The target is a bacterial DUF6894 domain-containing protein.

Target sequence: MPIFFIHSRRGGEIVRDVEGQELPGLEAAQAAATATVRELLADEIKHAKGPTLEAMIIADENGKELMTVRAKDILPEPLK

Starting nanobody, numbered sequentially along the chain: QVQLQESGGGLVQAGDSLRLSCAASGRRAGNYSMGWFRQAPGKEREFVAGILWYGGSTHYADFVKGRFTISRDNVKNTVYLQMNSLKPEDTAVYYCAAAKFFVPSSFEAFVQYWGQGTQVTVSS

A model of the two together, with the target as the first chain:
Amino acid sequence: MPIFFIHSRRGGEIVRDVEGQELPGLEAAQAAATATVRELLADEIKHAKGPTLEAMIIADENGKELMTVRAKDILPEPLK
Amino acid sequence: QVQLQESGGGLVQAGDSLRLSCAASGRRAGNYSMGWFRQAPGKEREFVAGILWYGGSTHYADFVKGRFTISRDNVKNTVYLQMNSLKPEDTAVYYCAAAKFFVPSSFEAFVQYWGQGTQVTVSS
């Protein structure tokens, strides 16, 4: 499986993933990042802790940024 | 990089309680979602509970049925699993896990760091 590096932007600071991890592909990494951001948005509404997550950045082993999942682009789950 | 160390396992009687601890050390350990898994002899490792980084949202496997509670102390970077009403089928090695994603239905696929495990044995 390919190796991806998952960086995050919090409070204007980038927290770098220095080890990376094997994932099935970019689509899987993007889906996981999207789900995580959505959970954080819901949690911040309820618990307001720590520096705000602004983005998750998916990079390859050469440092090329392949995808950025920005919190501002993630819509809340639809209301019923 | 993150290092995880479990503690609190042991031998208990059915109906007893135990509290497992997982101390996370390393730079920015608070930026990880944390979880507990367990593996009984001859069985596959299974998800028990997970908690979002900085503590908030939690998720539990169906077999927990309100008996276990996951919590985290962000100052100590420690995650706890309070296990009440223990049954013999809860006998397993319990592993602490850390991930950068929080996808409860697929948490194991995204685990980046594992602890060494702590044995819990529940006799009838």
């Amino acid at each position: 499986m390919p190796i991806f590096f998952i960086h995050s932007r919090r409070g204007g600071e980038i927290v770098r993933d220095v080890e990376g991890q094997e994932l099935p592909g970019l689509e899987a990494a993007q889906a996981a990042a999207t789900a995580t951001v959505r959970e954080l948005l819901a949690d911040e509404i309820k618990h307001a802790k720590g520096p705000t997550l602004e983005a998750m950045i998916i990079a390859d082993e050469n440092g090329k940024e392949l995808m950025t999942v920005r919190a501002k682009d993630i819509l809340p789950e639809p209301l019923k | 990089q993150v290092q995880l160390q479990e503690s609190g396992g042991g031998l208990v009687q059915a109906g007893d309680s135990l509290r497992l601890s997982c101390a996370a050390s390393g730079r920015r350990a608070g930026n990880y979602s944390m979880g507990w898994f367990r593996q009984a002899p001859g069985k596959e490792r299974e998800f028990v509970a997970g908690i979002l980084w900085y503590g908030g949202s939690t998720h539990y496997a169906d077999f927990v049925k309100g008996r276990f509670t996951i919590s985290r102390d962000n100052v100590k970077n420690t995650v706890y699993l309070q296990m009440n009403s223990l049954k013999p089928e809860d006998t397993a090695v319990y592993y602490c896990a850390a991930a950068k994603f929080f996808v409860p239905s697929s948490f194991e696929a995204f685990v980046q760091y594992w602890g060494q495990g702590t044995q819990v044995t529940v006799s009838s």

All structures and outcomes here are computed rather than measured, so every statement about binding is a prediction from a modeled interface.

## Design 1: Tyr113 to Thr

The nanobody's Tyr113, in CDR3, lies against target Glu19 and hydrogen bonds to it. With Thr here, the design ranks better and becomes the incumbent. Thr only grazes Glu19, so the tyrosine's bond appears dispensable, though the contacts don't explain the gain.

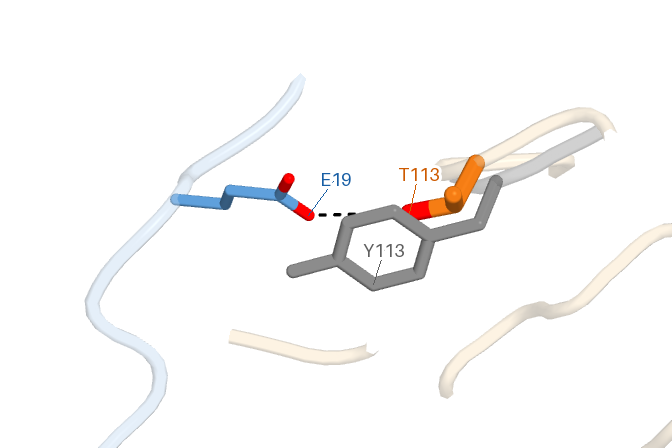
Tyr113 to Thr beside target Glu19, with the old side chain gray, the new one orange and target residues blue. These views use one predicted model apiece and draw its polar contacts as dashes; a bond that most other predictions lack is treated as absent in the text.

## Design 2: Asn31 to Ala, Tyr54 to Leu, Gly55 to Asn, Ala109 to Ser

Tyr54 in CDR2 rests on target Arg10. The others make only glancing contact with the target: Asn31 with Arg10 and Val15, Gly55 with Asp43, and Ala109 with Gln21 and Leu23. Together the changes are predicted to be very damaging. The nanobody can no longer be placed reliably, and no single change can be blamed.

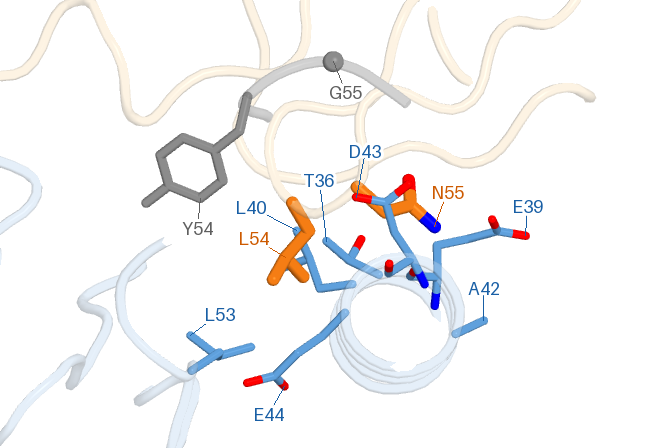
Tyr54 to Leu and Gly55 to Asn, overlaid on the earlier pose near target Glu39, Leu40 and Asp43.

## Design 3: Phe102 to Trp

Phe102 in CDR3 leans on target Glu39 while its backbone hydrogen bonds to target Thr36. Trp is predicted to stabilize the complex and is carried forward. It keeps both interactions and also lies against Thr36, so the larger ring probably covers this helix more fully.

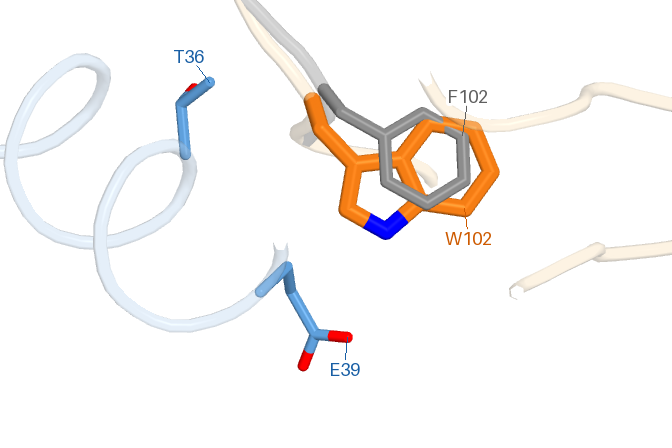
Phe102 to Trp, with target Thr36 and Glu39.

## Design 4: Arg28 to Val, Phe110 to Val

Arg28 in CDR1 touches target Val15. Phe110 in CDR3 sits against target Leu23 and Ala32, with a backbone hydrogen bond to Gln21. The pair ranks far worse, and the model finds no dependable binding mode. Losing the ring from a hydrophobic patch is a plausible cause, but this design cannot separate the changes.

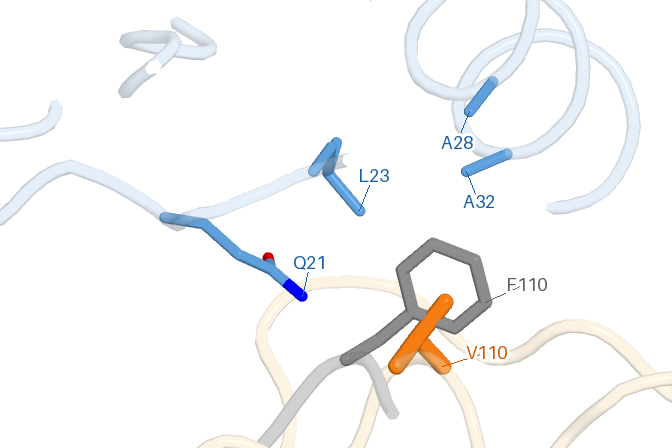
Phe110 to Val, with target Gln21, Leu23, Ala28 and Ala32.

## Design 5: Lys100 to Arg

Lys100 in CDR3 lies along target Ile6 and Asp17. Arg is far inferior by the score, leaving the nanobody's placement uncertain. The charge is unchanged, and there are no trustworthy contacts to explain the drop.

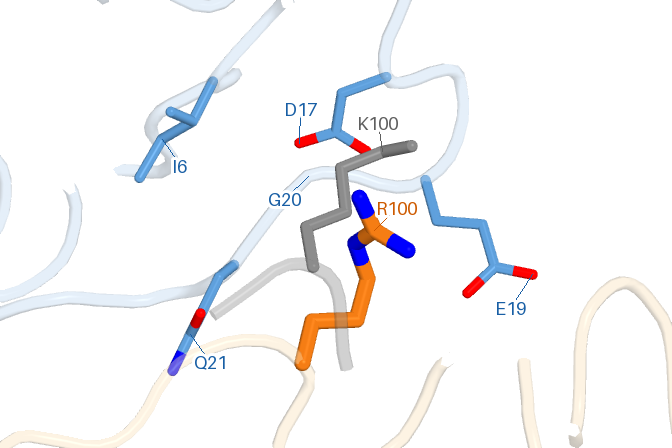
Lys100 to Arg, with target Ile6, Asp17 and Glu19.

## Design 6: Phe110 to Ile

This time Phe110, the ring against target Leu23 and Ala32, changes alone. The prediction is a strongly destabilized complex, with no reliable pose. Since designs with Val and Ile both fare badly, the patch seems to need the reach or flat face of a ring as well as hydrophobicity.

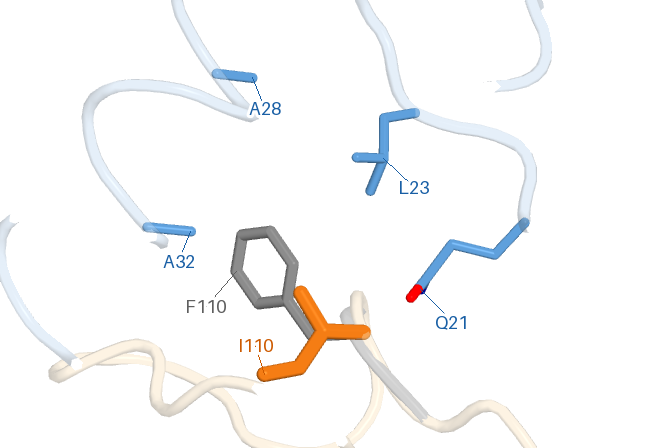
Phe110 to Ile, overlaid on the earlier pose near target Gln21, Leu23 and Ala32.

## Design 7: Gly56 to His

Gly56 in CDR2 only brushes target Asp43 and His47. His is predicted to be advantageous and joins the incumbent. It rests against target His47, hydrogen bonds to both residues and adds a backbone bond to Asp43. A polar ring apparently takes up bonding partners that glycine left unused.

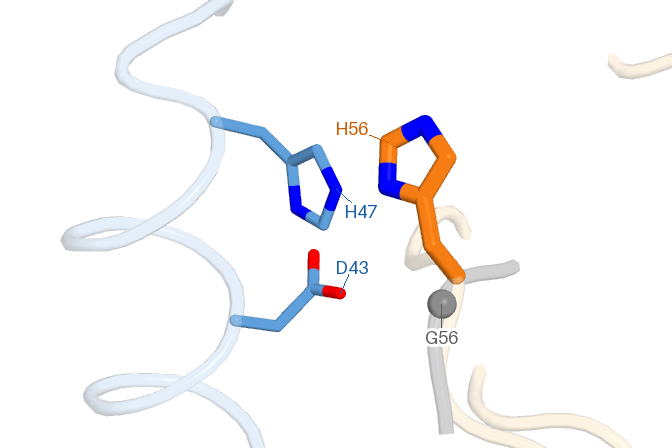
Gly56 to His, with target Asp43 and His47.

## Design 8: Arg28 to Ile, Asn31 to His, Leu52 to Met, Lys100 to Arg

In the incumbent, Arg28 forms a salt bridge with target Glu13 and touches Val15, while Asn31 skims target Arg10 and Val15. Leu52 contacts target Glu39, Leu40 and Asp43, and Lys100 lies against target Asp17. The combination ranks better, and all four changes are kept.

Ile28 has no lasting contact, and Met52 stays on target Leu40 and Asp43. His31 hydrogen bonds to target Ser8 and touches Val15. Arg100 lies on target Ile6 and hydrogen bonds to Ser8 and the backbone of Ile6 and Val15. These bonds to the target's strands may outweigh the lost salt bridge, though no single change can take credit. Arg100 fared badly in Design 5, so its value seems to depend on its surroundings.

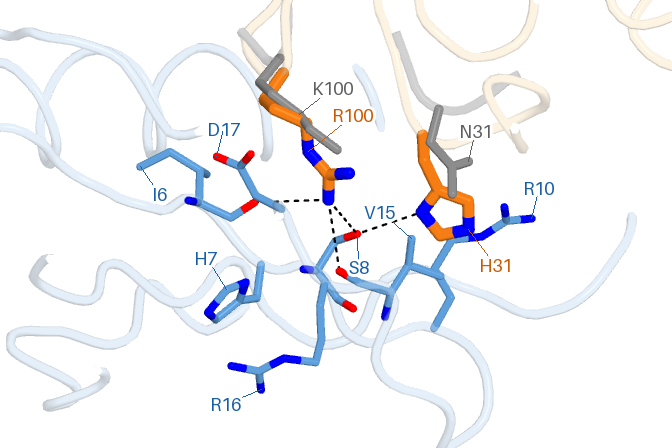
Lys100 to Arg and Asn31 to His, with target Ile6, Ser8, Val15 and Asp17.

## Design 9: Ala109 to Arg

Ala109 in CDR3 has only a faint contact with target Gln21. Arg ranks worse. It finds no steady partner, and neighboring Phe110 loses its backbone bond to Gln21, which suggests a small disturbance of the loop with nothing gained.

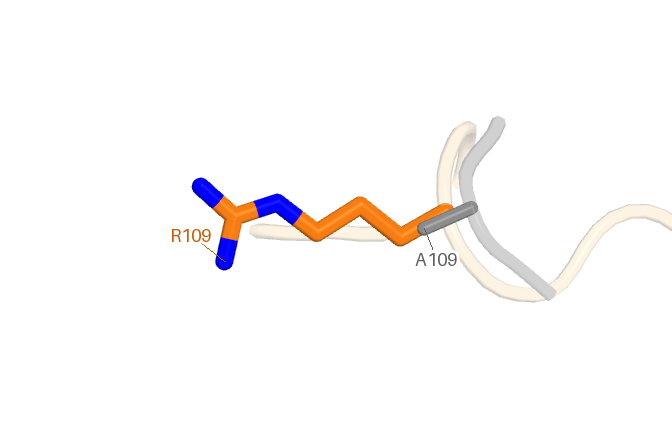
Ala109 to Arg, with no target residue close enough to draw.

## Design 10: Phe101 to Leu

Phe101 in CDR3 nestles among target Ile6, Leu23, Ala32, Ala33 and Met56. By the score, Leu is inferior. It keeps most of these contacts but no longer reaches Leu23, and Phe110 loses its bond to target Gln21. The smaller side chain probably underfills this hydrophobic pocket.

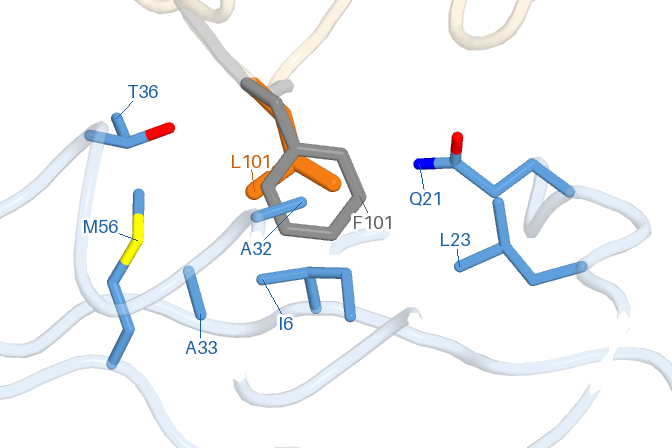
Phe101 to Leu, among target Ile6, Leu23, Ala32, Ala33 and Met56.

## Design 11: Gly30 to Pro

The backbone of Gly30, in CDR1, hydrogen bonds to target Arg10. Pro is predicted to be severely damaging. The bond disappears, leaving only slight contact with target Arg10 and Leu40, and His31 shifts off target Val15. Proline's rigid backbone likely cannot hold the shape glycine takes here.

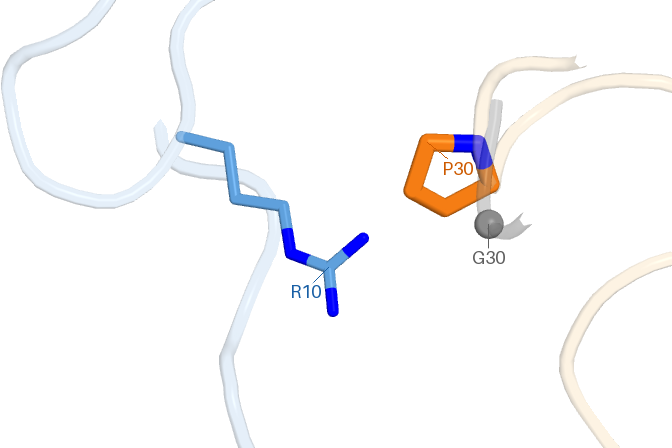
Gly30 to Pro, beside target Arg10.

## Design 12: Gln112 to Glu

Gln112 in CDR3 touches target Glu19 and hydrogen bonds to Asp17 and the backbone of Gly20. Glu is predicted to be tolerated, ranking about level, and the incumbent stays. It gives up those bonds and brings a negative charge near Asp17. New contacts may compensate, including its own with target Gln21 and a bond from the nanobody's Tyr32 to target Ser8.

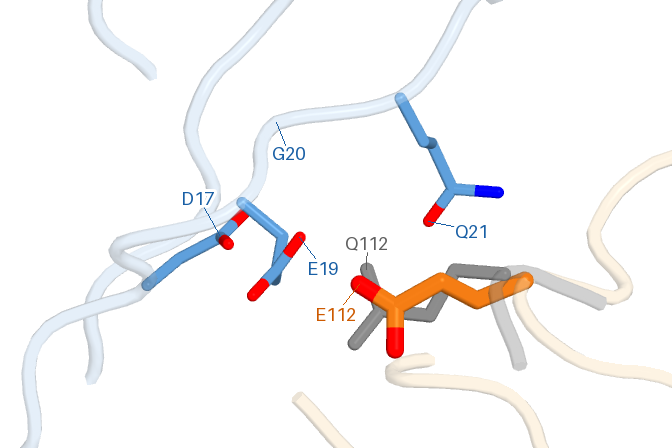
Gln112 to Glu, with target Asp17, Glu19, Gly20 and Gln21.

## Design 13: Arg100 to Met

Arg100 lies on target Ile6, bonding to Ser8 and the backbone of Ile6 and Val15. The Met design ranks far worse. Met merely rests against target Asp17. It has length but neither charge nor hydrogen bond donors, which this incumbent appears to rely on.

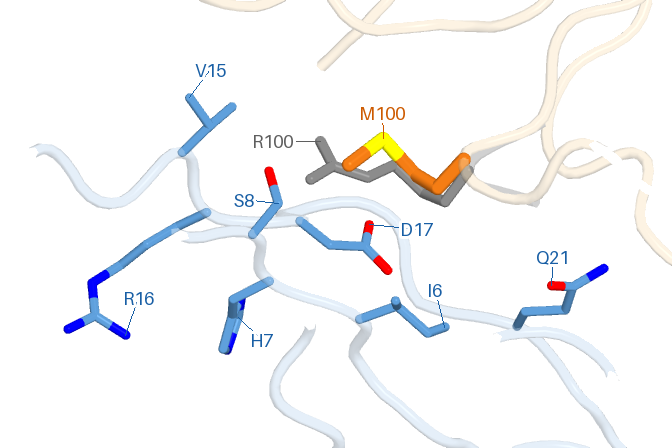
Arg100 to Met, with target Ile6, Ser8, Val15 and Asp17.

## Design 14: Gly30 to Leu

Gly30, with its backbone bond to target Arg10, now receives a large hydrophobic side chain. This is predicted to destabilize the complex. Leu contacts target Arg10 and Pro51, but the bond is lost and His31 leaves target Val15, just as with Pro. Glycine's backbone freedom seems worth more than the added packing.

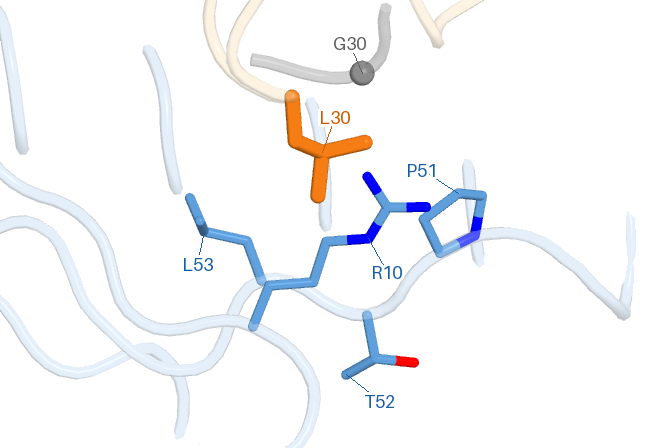
Gly30 to Leu, with target Arg10, Pro51 and Leu53.

## Design 15: Tyr32 to His, Ala109 to Arg

Tyr32 in CDR1 has no consistent target contact, and Ala109 just grazes target Gln21. The pair is superior by the score and becomes the incumbent. His32 hydrogen bonds to target Arg10 and settles against Thr36, Leu40 and Leu53, while Arg109 only skims target Pro24 and Ala28. Because Arg109 alone ranked worse on the same incumbent, His32 is the likely source of the gain, perhaps because its smaller ring fits where tyrosine's does not.

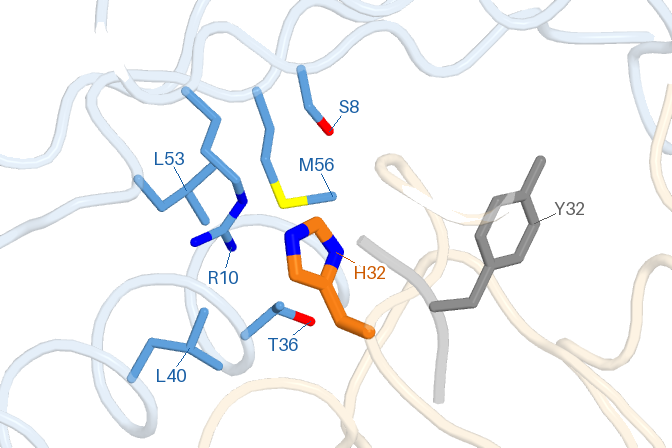
Tyr32 to His, with target Arg10, Thr36, Leu40 and Leu53.

## Design 16: Arg109 to His

Arg109 sits at the edge of the interface, faintly touching target Pro24 and Ala28. His leaves the ranking essentially unchanged, so Arg stays. The new ring only brushes target Leu23, suggesting that neither side chain contributes much directly.

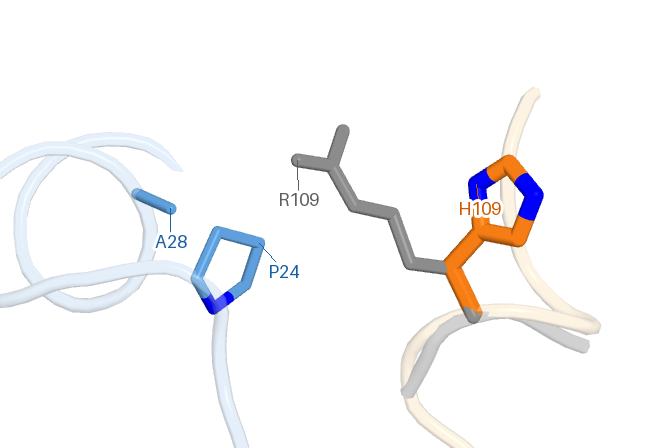
Arg109 to His, near target Pro24 and Ala28.

## Design 17: Ala29 to Val, Tyr54 to Glu, Gly55 to Arg, Arg109 to Gly

Ala29 touches target Val15, and Tyr54 rests on target Arg10. Gly55 is in slight contact with target Asp43, as is Arg109 with target Pro24 and Ala28. The set ranks worse.

Glu54 forms a salt bridge with target Arg10, and Arg55 forms others with target Asp43 and Glu44. Val29 also bonds to Arg10 through its backbone, while Gly109 hardly reaches the target. However, His32 loses its bond to Arg10. The new partners may compete with it, and exposed salt bridges often add little, but the cause cannot be isolated.

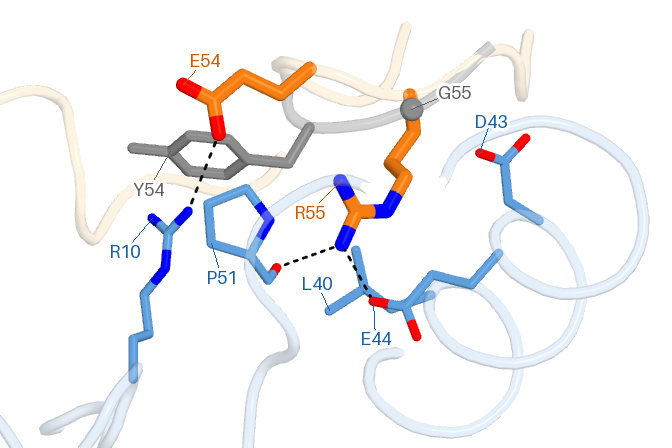
Gly55 to Arg and Tyr54 to Glu, with target Arg10, Asp43 and Glu44.

## Design 18: His56 to Asn

His56 lies against target Asp43 and His47 and hydrogen bonds to both. Asn is predicted to be damaging. It keeps the His47 interactions and the backbone bond to Asp43, but loses the side-chain bond and packing there. His32 also lets go of target Arg10, Thr36 and Leu53. The shorter amide probably bridges this site less well than the ring.

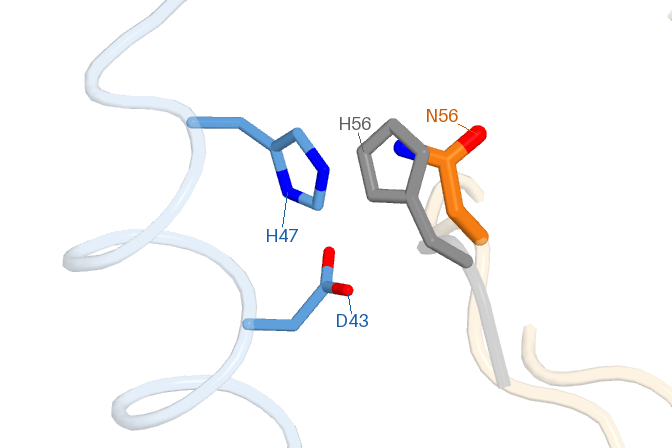
His56 to Asn, with target Asp43 and His47.

## Design 19: Phe101 to Leu

This change returns on the newer incumbent, where Phe101 still contacts target Ile6, Leu23, Ala32, Ala33 and Met56. Here it is far inferior by the score. Leu again misses Leu23, Phe110 again loses its bond to target Gln21, and His32 slips off target Thr36 and Leu53. The full ring seems to help seat the surrounding loops.

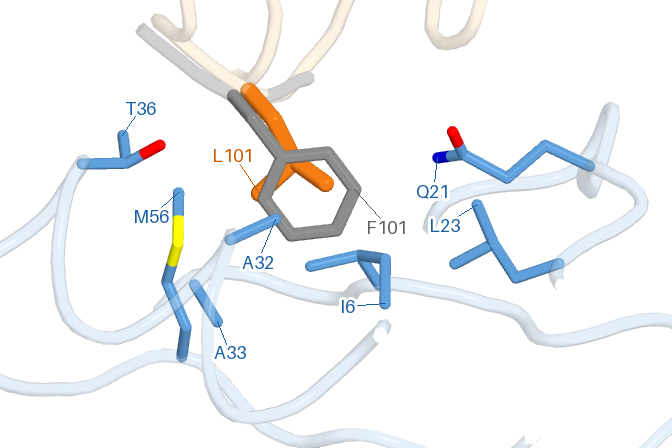
Phe101 to Leu, with target Ile6, Gln21, Leu23, Ala32 and Met56.

## What the target wants

The best overall is Design 15, which ranks far better than the start and has a confidently modeled interface. It carries Ile28, His31, His32, Met52, His56, Arg100, Trp102, Arg109 and Thr113.

Final sequence: QVQLQESGGGLVQAGDSLRLSCAASGRIAGHHSMGWFRQAPGKEREFVAGIMWYGHSTHYADFVKGRFTISRDNVKNTVYLQMNSLKPEDTAVYYCAAARFWVPSSFERFVQTWGQGTQVTVSS

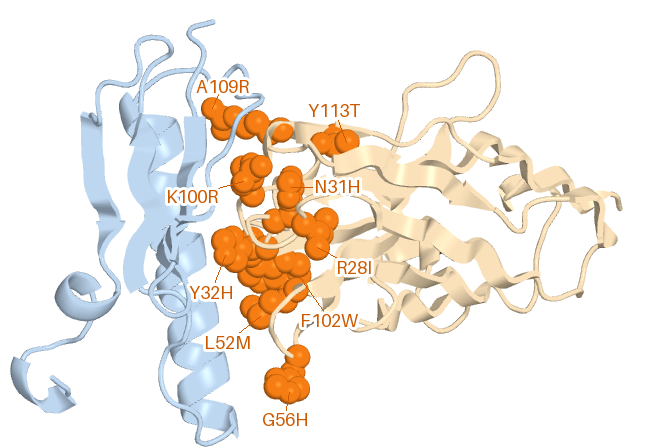
The final complex, with the target pale blue, the nanobody pale orange and side chains that differ from the start as orange spheres.

The predictions favor an aromatic core in CDR3: Phe101 in the pocket between the target's strands and helix, Phe110 on target Leu23 and Ala32, and Trp102 by target Thr36 and Glu39. Around it they favor polar rings that both pack and hydrogen bond, with His32 at target Arg10 and His56 at target Asp43 and His47. Position 100 does best with a long, positive side chain. In the final model, Arg100 lies on target Ile6 and forms a salt bridge with Asp17, although it is favorable only in the company of other changes.

Positions 109, 112 and 113 allow some variation. The predictions argue against smaller aliphatic residues at 101 and 110, Met at 100, Asn at 56, and replacing the flexible Gly30. They also give no reason to expect that extra salt bridges will help when existing contacts are lost along the way.